Mutating a nanobody against NOP2/Sun RNA methyltransferase 5

The target is NOP2/Sun RNA methyltransferase 5: MALYAAAAAVLAGVESRQGSIKGLVYASSFQNVKQLYALVCETQRYSAVLDSVIASAGLLRAEKQLRPHLAKVLVYELLLGRGFRGGGGRWKPSSCW

The starting nanobody, numbered sequentially like the target, is: QVQLQESGGGLVQPGGSLRLSCAASGDISRFARMGWYRQAPGHQRELVAVKFRNGFEMYTESVKGRFTISRDNARKMVYLQMNSLKPEDTAVYYCNALLLYRSGGRVTFYNYWGQGTQVTVSS

The predicted pose of the binder on its target:
């Protein structure tokens, strides 16, 4: 899905020191900048616990074509995204600044 | 507190079928992901199938098309339907549940495991 692939690419770029989250989001071809920015920031906020869940479940061994940054974005959405994306509509990722 | 109990294991001929059941006790509203793992002698435990609360499923490659995970929330049950069984499917199968807890902006996950049920596929 284009949103999740774009978010994974931003996270990979940040890890590779290719730019800031904001800069890489604006450089992305994904049209909904607010949605992409929020997803990247939320995935980063929970990065350590998501890595732990992915590792302990053996997800990357079971699905070898799944790239680690994409796995992190997808697992965020599967475990956490429903509760956060629907939470009143007023939440903003201020910690990413 | 959650407890998981597997049943349905046994001895079966190659090509046969078994249905594993996992009964859960406690509050299943926090179940973020449930699944089945297996461990054969001399091997590390491996993922067989998982199902997330939103319905997304993942299977290890060797069981795709033969095994189906399903869930009955009303009965607090998770199942693994195993068809076209092969000798290499012989293992102890474990039920697993991943529970999500949220408190004060923190997110914590806990894994719960059953005791295991033996599946043996032998002519």
């Amino acid at each position: 899905m284009a949103l999740y692939a774009a978010a994974a690419a931003v996270l990979a770029g940040v890890e590779s020191r290719q730019g800031s989250i904001k800069g890489l989001v604006y450089a992305s071809s994904f049209q909904n900048v607010k949605q992409l920015y929020a997803l990247v920031c939320e995935t980063q906020r929970y990065s350590a616990v998501l890595d732990s869940v992915i590792a302990s479940a053996g997800l990357l061994r079971a699905e070898k074509q799944l790239r680690p940054h994409l796995a992190k974005v997808l697992v965020y959405e599967l475990l956490l995204g429903r509760g956060f994306r629907g939470g009143g509509g007023r939440w903003k990722p201020s910690s990413c600044w | 507190q959650v407890q998981l109990q597997e049943s349905g294991g046994g001895l079966v001929q190659p090509g046969g079928s078994l249905r594993l059941s996992c009964a859960a006790s406690g509050d299943i509203s926090r179940f973020a992901r449930m699944g089945w793992y297996r461990q054969a002698p001399g091997h590390q435990r491996e993922l067989v199938a998982v199902k997330f609360r939103n319905g997304f499923e993942m299977y290890t490659e060797s069981v795709k098309g033969r095994f189906t995970i399903s869930r009955d929330n009303a009965r607090k049950m998770v199942y693994l339907q195993m068809n076209s069984l092969k000798p290499e499917d012989t293992a102890v199968y474990y039920c697993n549940a991943l529970l999500l807890y949220r408190s004060g902006g923190r997110v914590t996950f806990y894994n719960y495991w059953g005791q295991g049920t033996q599946v043996t596929v032998s002519s």

Every structure and binding effect described here is computed rather than measured.

The first variant changes the binder's phenylalanine 52 to tryptophan, arginine 102 to serine and phenylalanine 109 to tyrosine. Phe52 in CDR2 touches target Leu78 and Leu79, while in CDR3, Arg102 hydrogen-bonds to the backbone of target Leu80 and Phe109 covers target Val49, Val53, Leu79 and Leu80. Engineered into the starting design, our first reference, these mutations greatly loosen predicted binding. No reliable pose emerges, and no single mutation can be blamed.

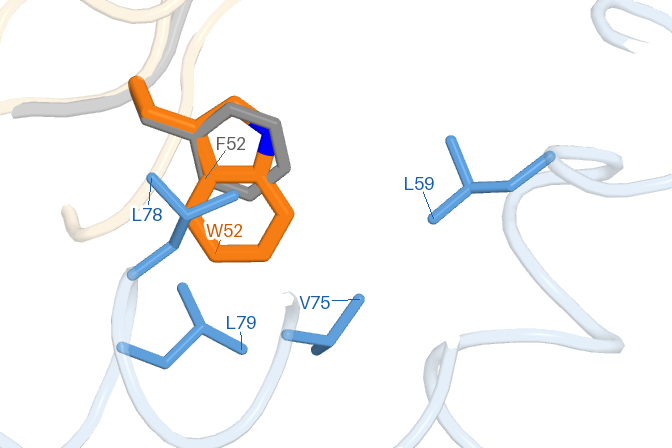
Phenylalanine 52 (gray) to tryptophan (orange), overlaid on the reference pose, with target Leu59, Val75, Leu78 and Leu79 (blue). In every panel, a dashed line is a polar contact in that particular model; the text counts only contacts that most of the models share.

Next comes phenylalanine 52 to serine alone, replacing the ring that lies against target Leu78 and Leu79. The predicted consequence is severely weakened binding. The binder cannot be placed with confidence, probably because a small polar side chain cannot cover the two leucines.

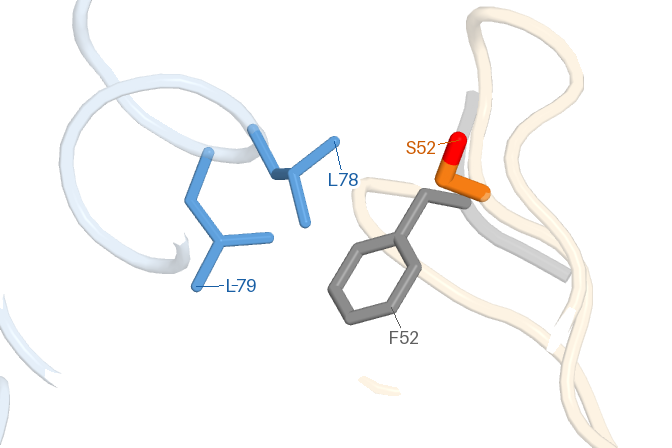
Phenylalanine 52 to serine, overlaid on the reference pose, with target Leu78 and Leu79.

In CDR3, we change leucine 98 to asparagine, leucine 100 to tyrosine and valine 107 to leucine. Leu98 touches target Leu79, Leu100 meets target Leu80, and Val107 meets target Tyr46 and Leu80. Modeling suggests that the binder loses much of its affinity. Its placement becomes uncertain, perhaps because three hydrophobic contacts are reshaped at once.

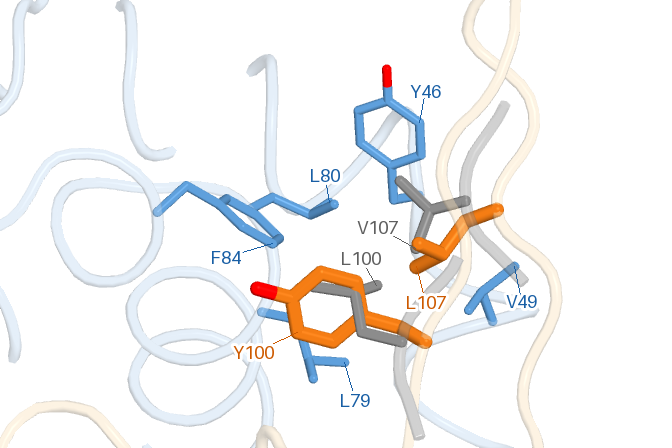
Valine 107 to leucine and leucine 100 to tyrosine, with target Tyr46, Val49, Leu79, Leu80 and Phe84.

Arg33 in CDR1 grazes target Val53 and Ala57. If we mutate arginine 33 to methionine, we see tighter predicted binding, and this variant becomes the reference. Met33 only brushes target Ala57, while binder Phe109 gains target Ser52 and binder Leu98 leaves target Leu79. The likely benefit is the removal of a charge beside a nonpolar patch.

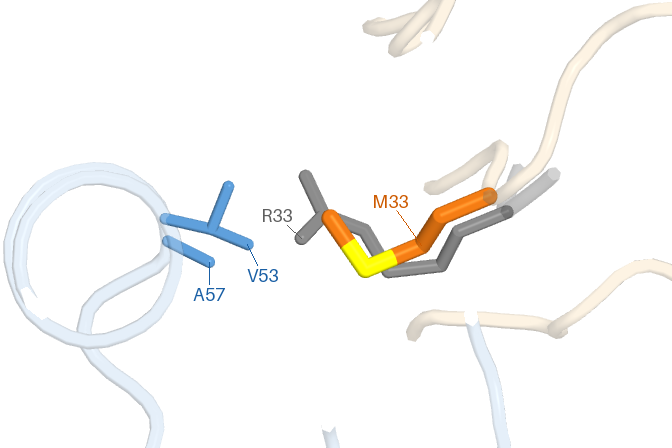
Arginine 33 to methionine, with target Val53 and Ala57.

At the same spot beside target Ala57, we change methionine 33 to lysine. The modeled interaction loses considerable strength against the reference. No dependable pose remains. Methionine now outperforms both positively charged residues, suggesting that this patch prefers an uncharged neighbor.

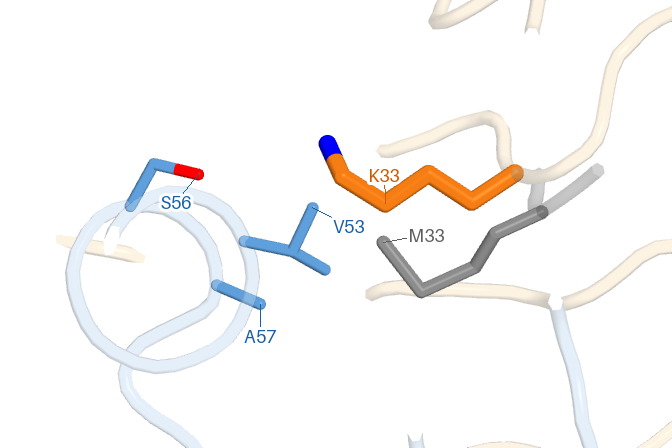
Methionine 33 to lysine, with target Val53, Ser56 and Ala57.

Asn111 in CDR3 hydrogen-bonds to target Ser56. Engineered into the reference, the asparagine 111 to histidine mutation tightens predicted binding and is carried forward. His111 keeps the hydrogen bond and also rests against target Ser56 and Ala57. Binder Met33 settles onto that alanine, and binder Phe109 onto that serine. The ring seems to add packing without sacrificing the polar contact.

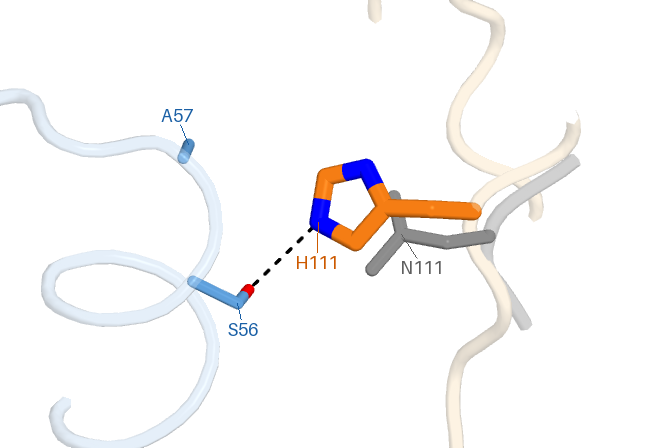
Asparagine 111 to histidine, with target Ser56 and Ala57.

The next variant combines phenylalanine 56 to leucine, tyrosine 59 to proline and leucine 100 to glycine. In CDR2, Phe56 contacts target Leu78 and Tyr59 skims target Ala62 and Glu63, while CDR3's Leu100 now lies on target Leu79. The computed consequence is much weaker binding. Leu56 still reaches target Leu78, but Pro59 and Gly100 make no lasting contact. The pose shifts, and binder Val107 loses target Tyr46 and Val49. Proline and glycine may disturb the loops, though their effects cannot be separated.

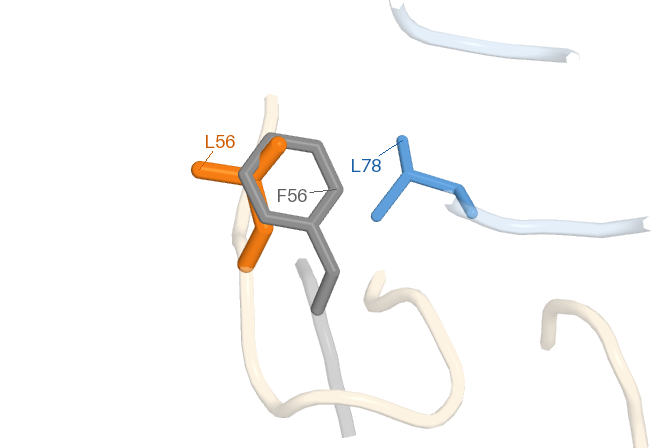
Phenylalanine 56 to leucine, with target Leu78.

Met58 in CDR2 sits against target Leu59 and Glu63. Modeling suggests that, on changing methionine 58 to phenylalanine, the binder loses affinity sharply. The ring adds a contact with target Ala62, but binder His111 loses its packing against target Ser56 and Ala57. A rigid, bulky group here may unseat another part of the interface.

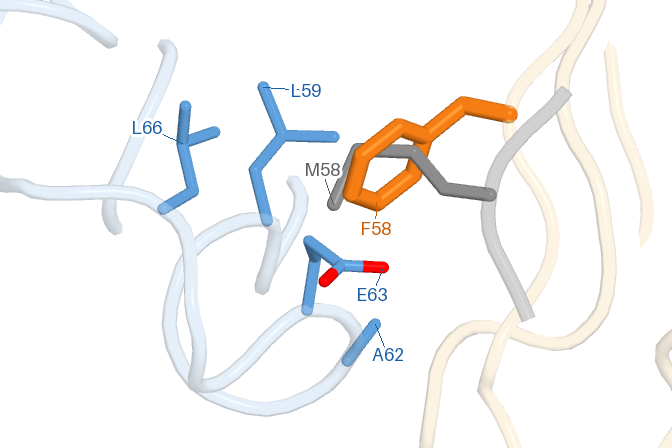
Methionine 58 to phenylalanine, with target Leu59, Ala62, Glu63 and Leu66.

Binder Phe109 now spans Val49, Ser52, Val53 and Ser56 along a target helix. If we mutate phenylalanine 109 to leucine, we can expect far looser binding. Leu109 reaches only the valines, and binder His111 loses its hydrogen bond to target Ser56. New hydrogen bonds from binder Arg102 to target Tyr46 and the Leu80 backbone apparently cannot make up for the missing ring.

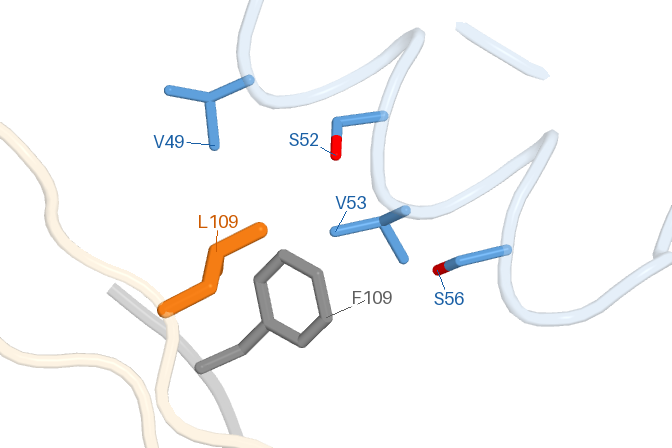
Phenylalanine 109 to leucine, with target Val49, Ser52, Val53 and Ser56.

Serine 29 to glutamine alters a CDR1 residue with no consistent target contact. The modeled interaction keeps roughly the strength of the reference, which stays unchanged. Gln29 does not engage the target either, which probably explains the indifference.

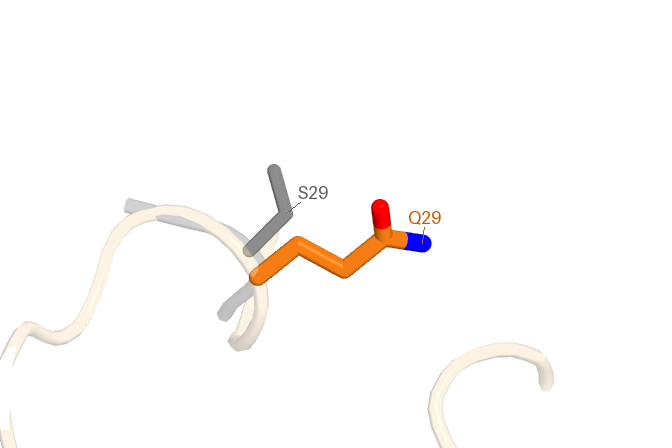
Serine 29 to glutamine, with the reference binder overlaid on the new pose and no target residue near enough to draw.

Phenylalanine 52 to aspartate returns to the CDR2 contact with target Leu78 and Leu79. Built into the reference, this mutation drastically loosens predicted binding. No convincing pose is found, plausibly because burying a negative charge against leucines is costly.

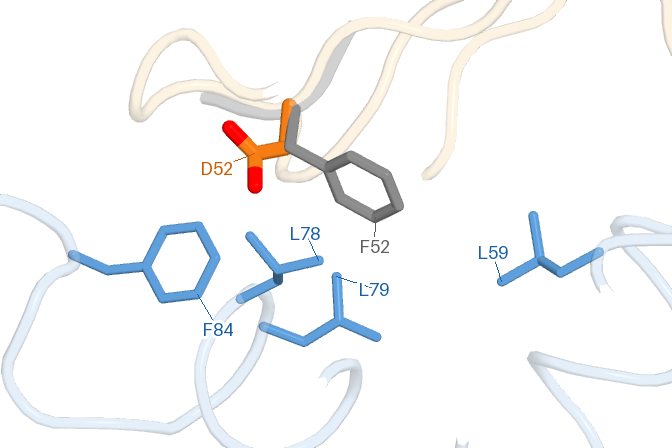
Phenylalanine 52 to aspartate, overlaid on the reference pose, with target Leu59, Leu78, Leu79 and Phe84.

Ala32 in CDR1 lightly touches target Leu79. The predicted consequence of changing alanine 32 to glutamine is essentially preserved binding, and the reference keeps alanine. Gln32 skims target Leu78 and Leu79, while contacts gained and lost elsewhere appear to cancel.

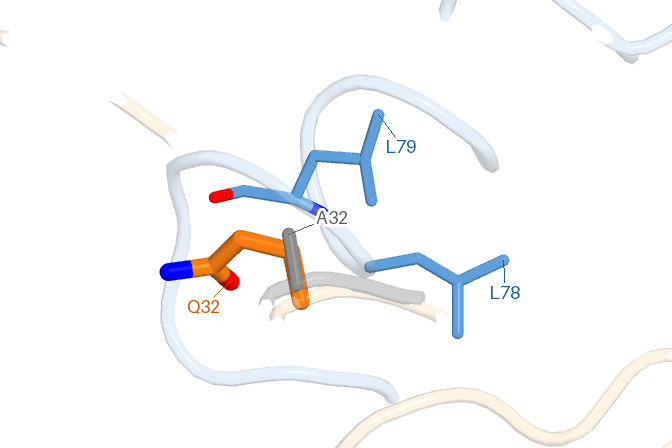
Alanine 32 to glutamine, with target Leu78 and Leu79.

Phenylalanine 109 to isoleucine replaces the binder's ring over target Val49, Ser52, Val53 and Ser56. Modeling suggests a large loss of affinity. Like leucine, isoleucine holds only the valines, and binder His111 again loses its hydrogen bond. Hydrophobicity alone seems insufficient here.

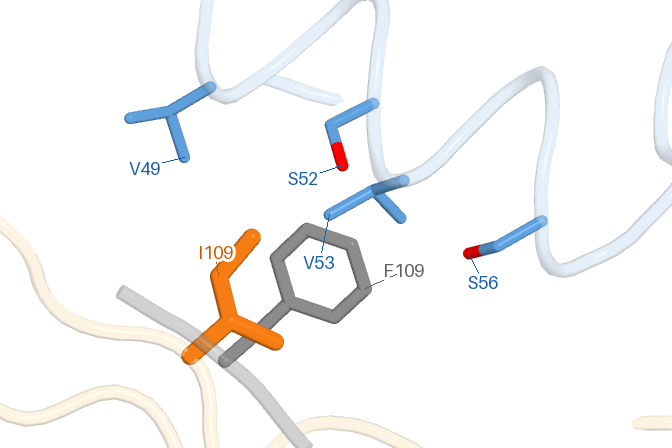
Phenylalanine 109 to isoleucine, with target Val49, Ser52, Val53 and Ser56.

If we instead mutate phenylalanine 109 to serine, facing the same helix, we see much looser predicted binding. Ser109 scarcely reaches target Val49, Ser52 and Val53, and binder Met33 and His111 both lose packing. The broad ring probably helps seat these neighbors as well as covering the helix.

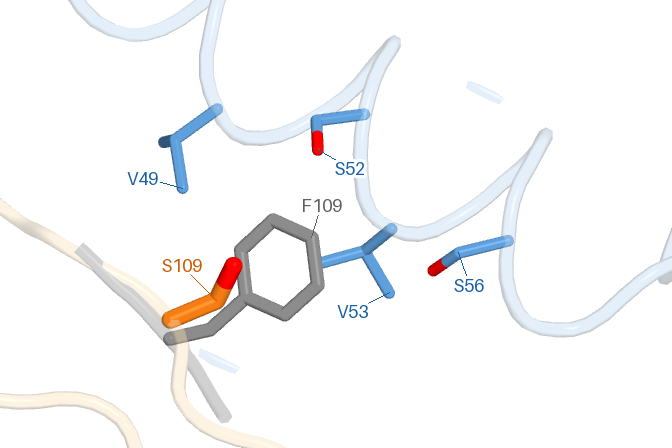
Phenylalanine 109 to serine, with target Val49, Ser52, Val53 and Ser56.

Another variant combines asparagine 54 to threonine, tyrosine 59 to histidine and tyrosine 110 to threonine. In CDR2, Asn54 touches target Phe84 and Tyr59 grazes target Ala62 and Glu63, while CDR3's Tyr110 has no stable target partner. The modeled interaction gains strength over the reference, and all three mutations are kept. Thr54 contacts both Leu78 and Phe84 of the target, His59 brushes target Ala62, and Thr110 stays unengaged. Threonine's methyl group may suit the hydrophobic patch, but no variant isolates its contribution.

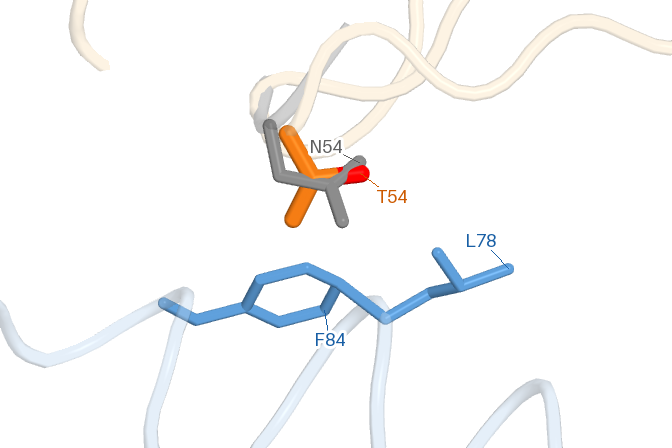
Asparagine 54 to threonine, with target Leu78 and Phe84.

Phenylalanine 52 to histidine swaps the binder's ring against target Leu78 and Leu79. Engineered into the new reference, the mutation greatly loosens predicted binding. The pose is unresolved, suggesting that a smaller, polar ring cannot stand in for phenylalanine.

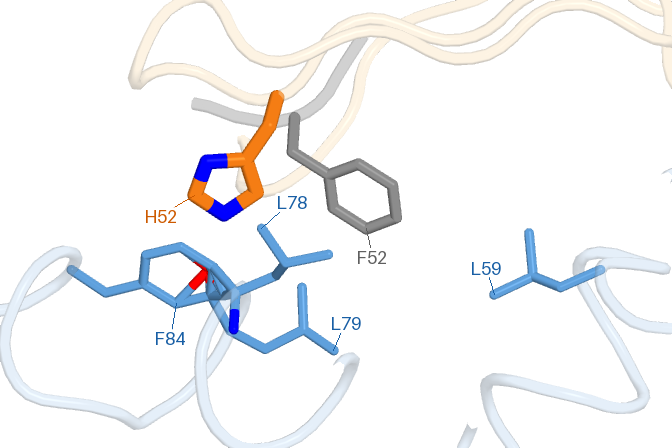
Phenylalanine 52 to histidine, overlaid on the reference pose, with target Leu59, Leu78, Leu79 and Phe84.

The best design carries Met33, Thr54, His59, Thr110 and His111, and is predicted to bind far better than the start, with a confidently modeled interface: QVQLQESGGGLVQPGGSLRLSCAASGDISRFAMMGWYRQAPGHQRELVAVKFRTGFEMHTESVKGRFTISRDNARKMVYLQMNSLKPEDTAVYYCNALLLYRSGGRVTFTHYWGQGTQVTVSS

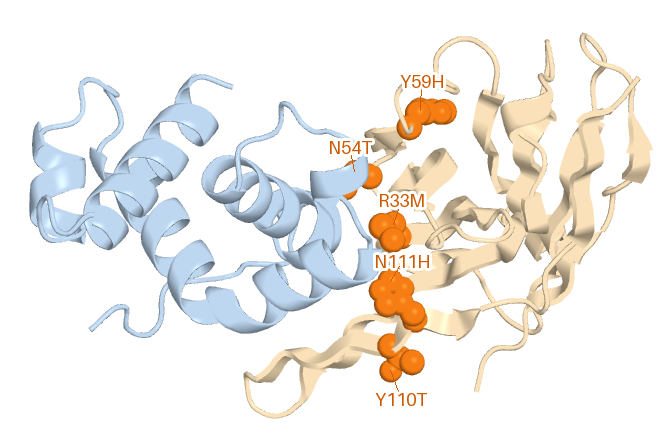
The final complex, with the target pale blue, the binder pale orange and the mutated side chains as orange spheres.

The predictions favor a mostly hydrophobic binder surface fitted to the target's helices. On one side, binder Phe52 covers target Leu78 and Leu79, supported by binder Thr54, Phe56 and Leu100. On the other, binder Phe109 lays a broad ring from target Val49 to Ser56, His111 both packs against and hydrogen-bonds to that serine, and uncharged Met33 meets target Ala57. Flexible Met58 suits target Leu59 and Glu63. The framework adds contacts that were never varied: Tyr37 bonds to the backbone of target Ala57, Leu47 touches target Ala62, and Lys64 forms a salt bridge with target Glu63.

In the binder, the predictions tolerate glutamine at 29 or 32 but disfavor polar or charged residues at 52, smaller side chains at 109, positive charge at 33 and phenylalanine at 58.